# Editing an antibody Fv against a cyanobacterial nucleotidyl transferase domain

Target, a polymerase nucleotidyl transferase domain-containing protein from Cyanophyceae: MAQLQTLMPILQEFRQELAKFYGNRLVKLILFGSQARGNANEDSDIDIMVVLKGPISPGDEVIRMADIATQLDLKYNTFISLIPIADEDFVHRQTPLMDNIRREGIVL

Starting Fv: VH: EVQLVESGGGLVQPGRSLRLSCTASGFSLARFRASWVRQAPGKGLEWVAEIKLKRNNYHTEYAESVKGRFTISRDDSKSIVYLQMNSLRTEDTALYYCTRGLYFFFADSELWVNMMEVWGKGTTVTVSS VL: DIQMTQSPSSVSASVGDRVTITCRASQSISTLLNWYQQKPGKAPKLLIYAGSNLFSGVPSRFSGSGSGTDFTLTISSLQPEDFASYFCQQYYEYPLTFGGGTKVEME

The predicted pose of the binder on its target:
């Protein structure tokens, strides 16, 4: 396990950087996947859902966040995997991914 | 500003080699796939090659027309993508564009997205006797 | 290899016209198709990704639709800056392939 205690400072730094960039548009960040379940290995991604206000274009949001994610990946030798989603879709989407996030995700 | 700038094009004889370079600035190349796309004079676009990320062991893909002759590579520390072109043929004559590719999972439709959203201005390769 | 067939190869149109360009794949590619615009002497620019998603900064008069084998790019009211060539591109499987292009020119 990549030790959640070891990850949390990194994830709080990421949250702070995204909050500077998005301001009030940033609704929440959710850690999910193997890191949230506690069965990650050394090569596991850090899977982050980024919940944003309003309609979004997911490709555009990933591009906008890329420099921030890369800076942290280089600093900490990690790979932050980003999934942006509109807050309305986060509430209403009924997919296996969303079910897993609702069940197992850790709000940062 | 985000930029890709190609260089290394020129006039060469068939059977010779040429190495193209693509210099990225204003962004981190490391998070993006890179591709070469070419366009013969007065013709359409032809995808040539793609190189993936370090986490993908820099896996590569090639168009059949160039496989075995061309090699795509990257140096993320220098922010450069290369295309080594060996055994050049007259049909390789084209304007060569470097592109950056963003690859991500679109959770809403559960589909992978692969798009070339930044292109350089291109560098011309002319293969002629 | 997946062949992408665009039609028409060219269209003459006037400012204000509705222009429709089609792209047909030789096999189903789901929605894994992008559209690019290329003005004379310039590099291509991404317009639409994954069938119907408008790329950032692209005017809303552009729209994409379709799935499977048949895809459409529509320009609802042609503007002077829209006279260009347009290319579809599939990414369902390697090799990635482009359509042959459609030139939209002034009548």
């Amino acid at each position: 396990m990549a030790q959640l205690q070891t990850l949390m400072p990194i994830l709080q730094e990421f949250r702070q950087e995204l909050a500077k960039f998005y301001g009030n548009r940033l609704v929440k960040l959710i850690l999910f996947g193997s890191q949230a379940r506690g069965n990650a290995n050394e090569d596991s991604d850090i899977d982050i859902m980024v919940v944003l206000k309003g309609p979004i274009s997911p490709g555009d949001e990933v591009i906008r966040m890329a420099d921030i994610a890369t800076q942290l990946d280089l600093k900490y030798n990690t790979f932050i995997s980003l999934i942006p989603i509109a807050d309305e879709d986060f509430v209403h989407r009924q997919t296996p991914l969303m079910d897993n996030i609702r069940r197992e995700g850790i709000v940062l | 500003e985000v930029q890709l700038v190609e260089s290394g094009g020129g006039l060469v004889q068939p059977g010779r080699s040429l190495r193209l370079s693509c210099t990225a600035s204003g962004f981190s190349l490391a998070r993006f796939r890179a591709s070469w796309v070419r366009q013969a004079p007065g013709k359409g676009l032809e995808w040539v090659a793609e190189i993936k990320l370090k986490r993908n062991n820099y896996h590569t893909e090639y168009a059949e027309s160039v496989k075995g002759r061309f090699t795509i590579s990257r140096d993320d520390s220098k922010s450069i993508v290369y295309l080594q072109m060996n055994s050049l043929r007259t049909e390789d004559t084209a304007l060569y564009y470097c592109t950056r590719g963003l690859y991500f999972f679109f959770a809403d439709s559960e589909l992978w997205v692969n798009m070339m959203e930044v292109w350089g201005k291109g560098t011309t390769v002319t293969v002629s006797s | 290899d997946i062949q992408m067939t665009q039609s028409p190869s060219s269209v003459s149109a006037s400012v204000g016209d509705r222009v429709t360009i089609t792209c047909r794949a030789s096999q189903s590619i789901s929605t894994l198709l992008n559209w690019y615009q290329q003005k004379p002497g310039k590099a291509p620019k991404l317009l639409i990704y994954a069938g119907s998603n408008l790329f950032s900064g692209v005017p809303s008069r552009f729209s994409g639709s379709g799935s499977g084998t048949d895809f459409t790019l529509t320009i609802s009211s042609l503007q002077p800056e829209d006279f260009a060539s347009y290319f579809c591109q599939q990414y369902y499987e390697y090799p990635l392939t482009f359509g042959g292009g459609t030139k939209v020119e002034m009548e």

The site centred on a helical stretch of the target from Pro58 to Leu74, with strand residues Phe79 and Ile80 and loop residues Asp45, Ser57 and Arg93 nearby. Heavy CDR-H3 and the light chain covered the Pro58 end, while heavy CDR-H1 and CDR-H2 met around target Phe79.

Every structure and binding outcome here was computed, not measured. Numbering is sequential along each chain, and "the template" means the best design at the time.

## 1. Heavy Arg31→Lys and Phe106→Leu

All told, the variant with heavy Arg31→Lys and Phe106→Leu was predicted to bind about as well as the start. In CDR-H1, lysine kept the salt bridge to target Asp73 and the hydrogen bond to the Ile80 backbone, but lost target Ala66. In CDR-H3, leucine rested on target Pro58 as phenylalanine had. Contacts with target Ser57, Gly59 and Asp60 dropped out elsewhere, and neither edit was kept.

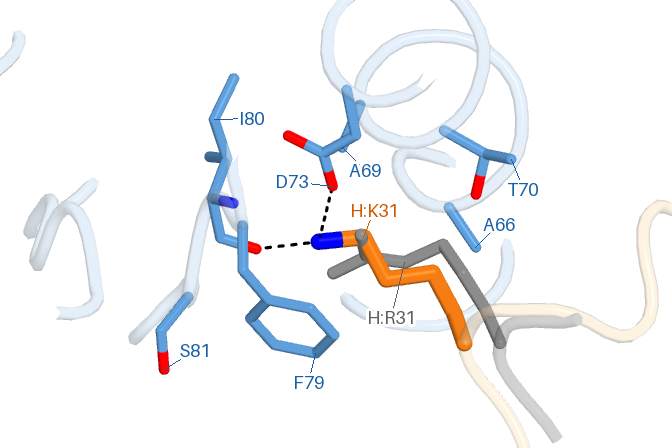
Heavy Arg31→Lys near target Ala66, Asp73, Phe79 and Ile80, with the old side chain gray, the new one orange and target residues blue. Here and below, any dashes link polar atoms that lie close in one sampled model; the discussion ignores those that don't recur across predictions.

## 2. Heavy Gly26→Asn and Phe32→Ala

Heavy Gly26→Asn and Phe32→Ala, placed in the template, shifted predicted binding unfavorably. In CDR-H1, glycine had grazed target Asp67 and phenylalanine had covered target Ala66. The variant could not be placed reliably and was dropped. Losing either the ring's packing or glycine's backbone freedom may have been responsible.

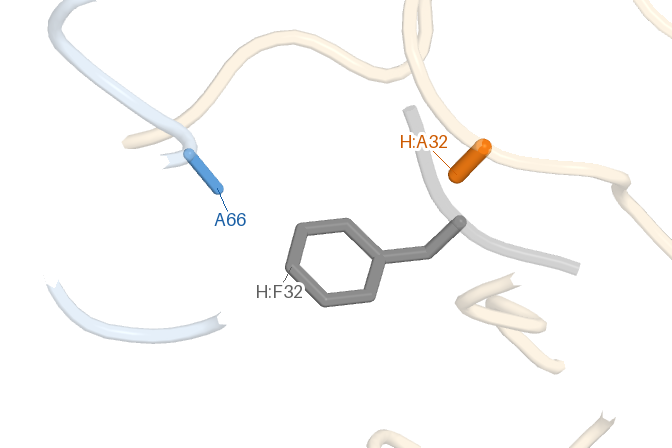
Heavy Phe32→Ala beside target Ala66.

## 3. Heavy Leu102→Val

With heavy Leu102→Val, the binder's predicted affinity rose. Leucine in CDR-H3 had touched target Val62 and Ile63; valine kept only Ile63, while heavy Asp108 gained packing against target Arg93. The shorter, branched side chain may have let the loop settle better. This variant became the template.

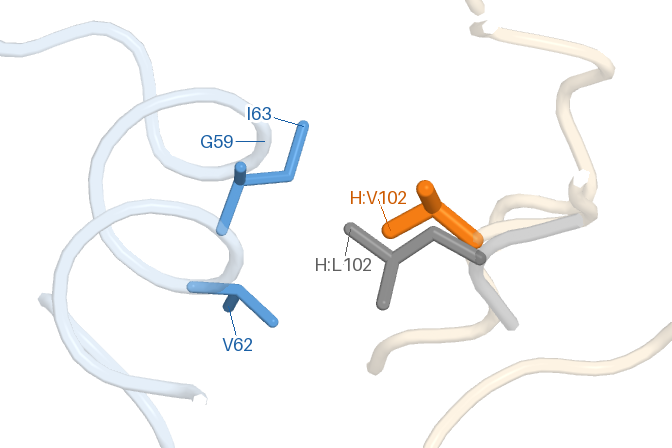
Heavy Leu102→Val with target Gly59, Val62 and Ile63.

## 4. Light Tyr49→Lys

Modelled engagement of the target by the light Tyr49→Lys variant waned sharply. This framework tyrosine had hydrogen-bonded to target Ser57 and the Gly59 backbone. A flexible, charged lysine probably could not replace a hydroxyl held on a rigid ring, though no dependable pose emerged to show it. Tyrosine stayed.

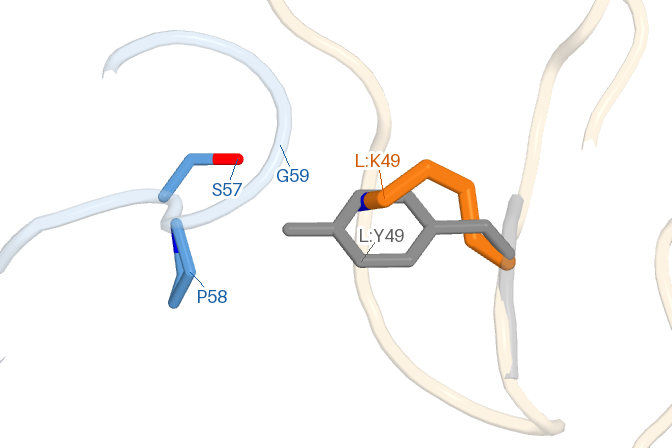
Light Tyr49→Lys, laid onto the template's pose, near target Ser57, Pro58 and Gly59.

## 5. Heavy Val102→Leu and Ala107→Pro

The binder was changed by heavy Val102→Leu and Ala107→Pro, and a large predicted impairment followed. Valine had lain against target Ile63, and alanine had only brushed target Ile83 and Arg93; the new contacts were uncertain. The loss exceeded what undoing step 3 would suggest, so proline may have distorted CDR-H3. Both edits were discarded.

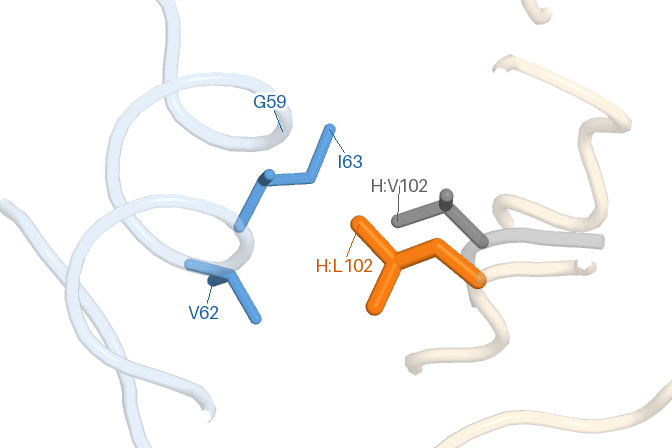
Heavy Val102→Leu with target Gly59, Val62 and Ile63.

## 6. Heavy Ser28→Ala and Phe104→Leu

With heavy Ser28→Ala and Phe104→Leu, predicted recognition was far poorer than in the template. Serine in CDR-H1 had scarcely reached target Asp67 and Thr70, whereas the CDR-H3 ring had spanned target Pro58, Gly59 and Val62. That made the ring the likelier loss, but the edits were not separated and the variant's placement was unreliable. The template stood.

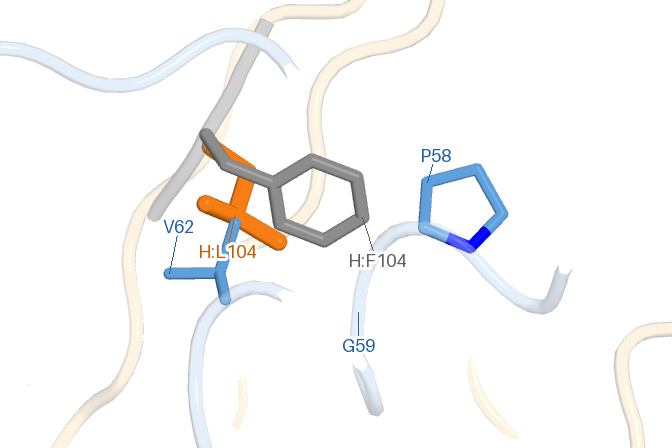
Heavy Phe104→Leu beside target Pro58, Gly59 and Val62.

## 7. Heavy Arg55→Gln

Overall, the heavy Arg55→Gln variant was predicted to bind far more weakly. Arginine in CDR-H2 had formed a salt bridge with target Asp45 and leaned on target Phe79. No trustworthy pose remained, plausibly because neutral glutamine could not supply the charge pairing. The edit was dropped.

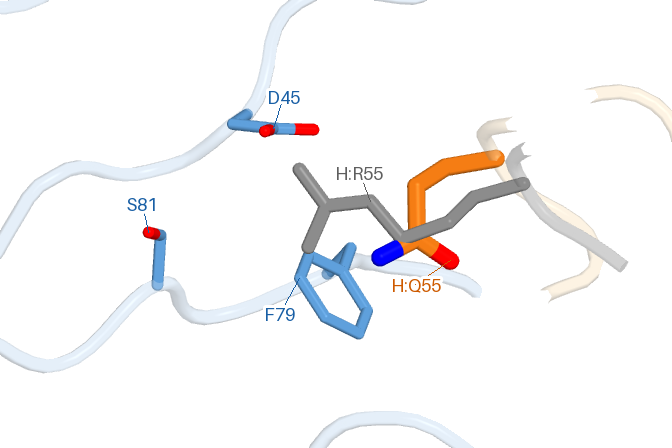
Heavy Arg55→Gln near target Asp45, Phe79 and Ser81.

## 8. Light Tyr49→His

Light Tyr49→His, introduced into the template, lowered computed binding greatly. The hydrogen bonds to target Ser57 and Gly59 could not be assessed in the uncertain model. Histidine is aromatic and polar, but perhaps too short to reach where tyrosine's hydroxyl had. It was not kept.

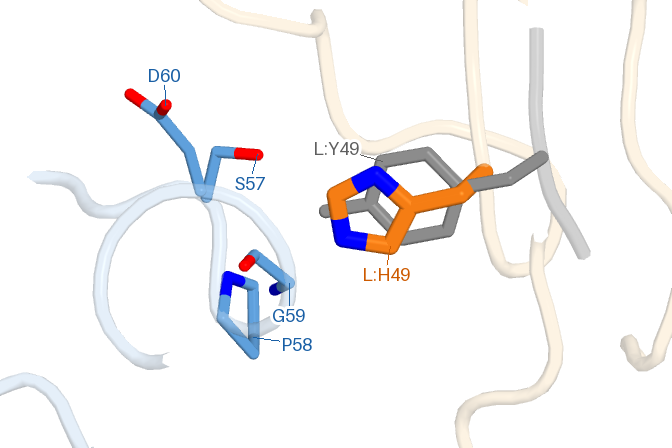
Light Tyr49→His with target Ser57, Pro58, Gly59 and Asp60.

## 9. Heavy Asp108→Leu

When the binder carried heavy Asp108→Leu, its expected affinity rose. Aspartate in CDR-H3 had made a salt bridge with target Arg93 but sat near the like charge of target Asp89. Leucine packed against both, and heavy Arg31 gained contact with target Phe79. Relief of repulsion, with added packing, apparently outweighed the lost bridge. The edit was carried forward.

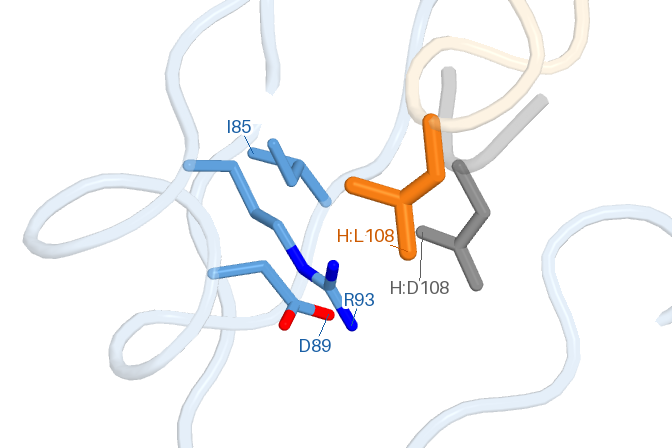
Heavy Asp108→Leu among target Ile85, Asp89 and Arg93.

## 10. Heavy Arg55→Lys

Predicted engagement by the heavy Arg55→Lys variant intensified. Lysine retained both the salt bridge to target Asp45 and the contact with target Phe79. Together with step 7, this suggested that positive charge mattered here, although the contacts did not explain lysine's advantage over arginine. Lysine entered the template.

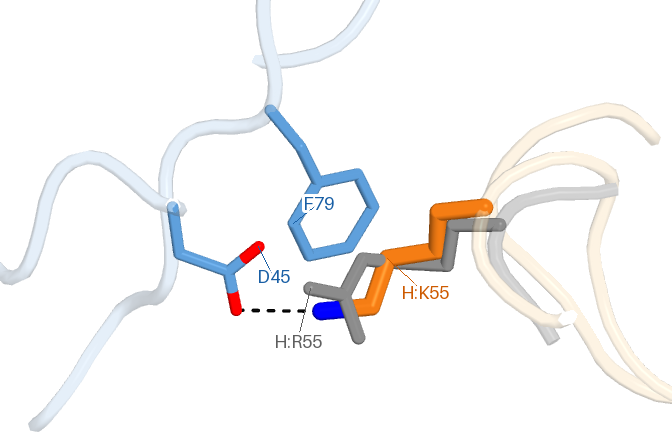
Heavy Arg55→Lys beside target Asp45 and Phe79.

## 11. Light Tyr49→Met

The edit was light Tyr49→Met, and predicted binding was severely impaired. Methionine made no lasting target contact, giving up the hydrogen bonds to target Ser57 and Gly59. Heavy Ser28 gained a backbone hydrogen bond to target Asp67, and heavy Phe32 reached target Ile63, but these evidently did not compensate. Tyrosine was retained.

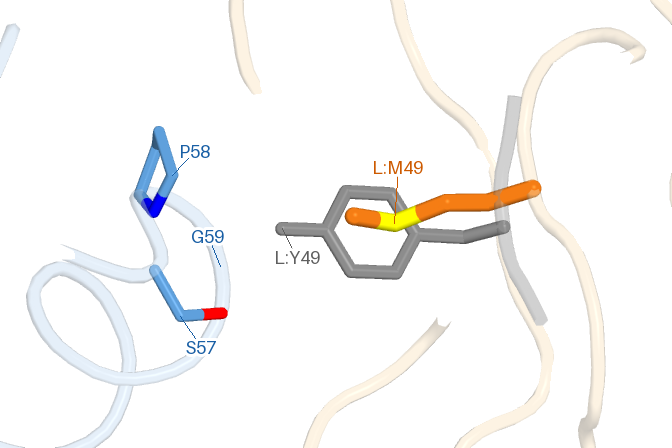
Light Tyr49→Met near target Ser57, Pro58 and Gly59.

## 12. Heavy Ala30→Leu and Glu117→Asp

In the variant with heavy Ala30→Leu and Glu117→Asp, modelled recognition improved over the template. Alanine in CDR-H1 had lacked a stable contact, while leucine reached target Thr70 and Leu74. Aspartate in CDR-H3 touched target Ile63 as glutamate had. The added hydrophobic packing was a plausible cause, but neither edit was tested alone. Both were kept.

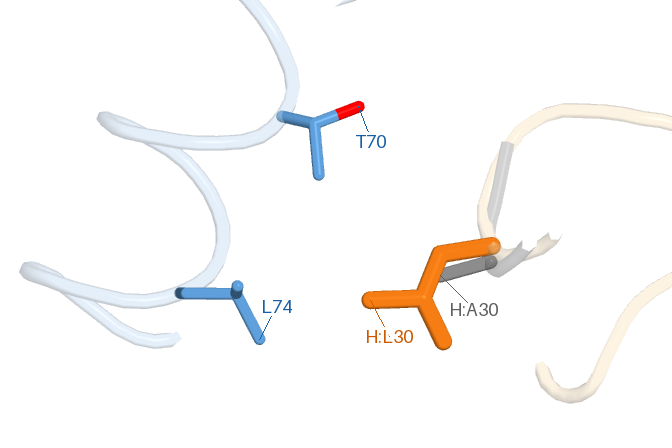
Heavy Ala30→Leu with target Thr70 and Leu74.

## 13. Heavy Arg31→Lys

On balance, the heavy Arg31→Lys variant was predicted to bind more weakly. Lysine preserved the bonds to target Asp73 and Ile80 and the packing on target Ala66, Ala69, Thr70 and Phe79, so the contacts left the decline unexplained. In step 1 the same edit had shown no net cost, with a partner edit and a different template. Arginine stayed.

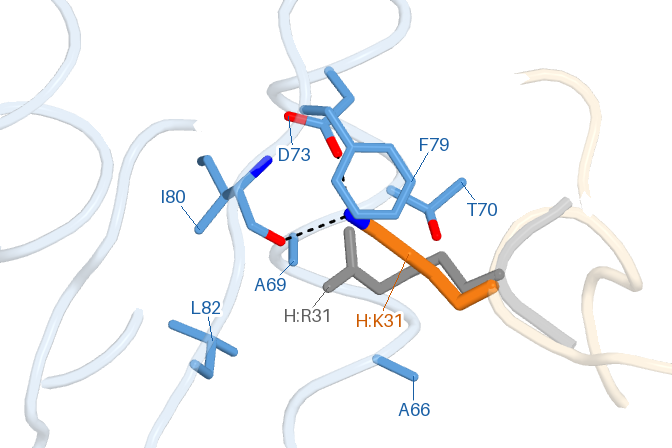
Heavy Arg31→Lys among target Ala66, Thr70, Asp73, Phe79 and Ile80.

## 14. Heavy Leu30→Asn and Phe106→Asp

Heavy Leu30→Asn and Phe106→Asp left predicted binding about where it was. Asparagine held target Thr70 but lost Leu74, and aspartate only skimmed target Pro58. Packing also lapsed between heavy Asp117 and target Ile63, and between light Ser56 and target Asp60. This tolerance cautioned against crediting leucine alone for step 12. The template was unchanged.

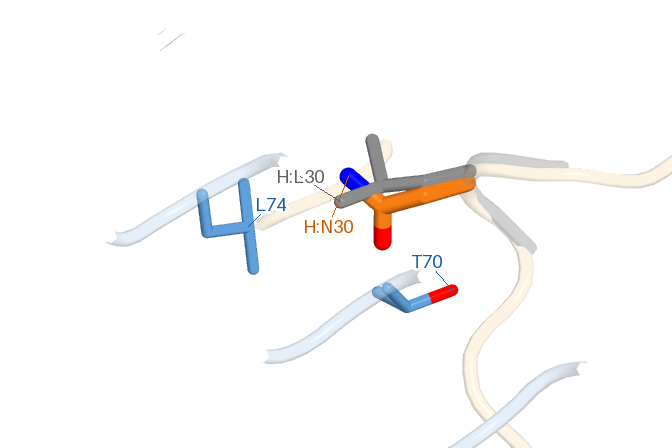
Heavy Leu30→Asn with target Thr70 and Leu74.

## The best design

The step 12 design, carrying heavy Ala30→Leu, Arg55→Lys, Leu102→Val, Asp108→Leu and Glu117→Asp, ranked best. It was predicted to bind far better than the start, with a confidently modelled interface.

Final Fv: VH: EVQLVESGGGLVQPGRSLRLSCTASGFSLLRFRASWVRQAPGKGLEWVAEIKLKKNNYHTEYAESVKGRFTISRDDSKSIVYLQMNSLRTEDTALYYCTRGVYFFFALSELWVNMMDVWGKGTTVTVSS VL: DIQMTQSPSSVSASVGDRVTITCRASQSISTLLNWYQQKPGKAPKLLIYAGSNLFSGVPSRFSGSGSGTDFTLTISSLQPEDFASYFCQQYYEYPLTFGGGTKVEME

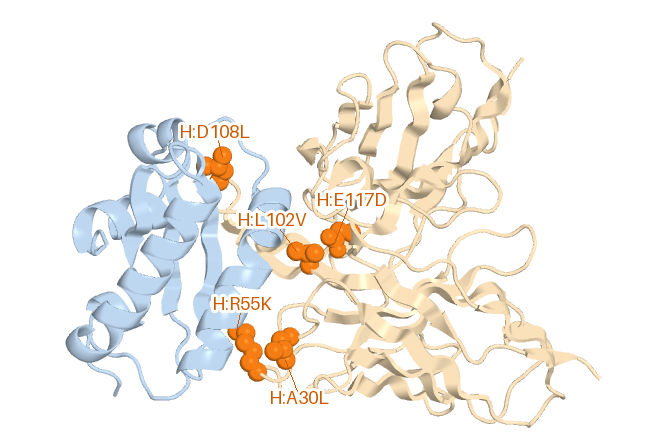
The final complex, with the target pale blue, the binder pale orange and side chains that differ from the start as orange spheres.

## What this target wants from a binder

The predictions favored positive charges facing target Asp45 and Asp73: lysine at heavy 55 and arginine at heavy 31, both also packing on target Phe79. At the other end of the site they favored tyrosine at light 49, hydrogen-bonded to target Ser57 and Gly59. In CDR-H3 they preferred compact valine at heavy 102 against target Ile63, and uncharged leucine at heavy 108 beside target Asp89 and Arg93.

Paired edits suggested, less firmly, keeping the rings of heavy Phe32 and Phe104. Heavy Leu30 and Asp117 were favored together, though heavy 30 and 106 appeared tolerant. The predictions argued against lysine, histidine or methionine at light 49, neutral glutamine at heavy 55, an acid near target Asp89 and, probably, proline at heavy 107.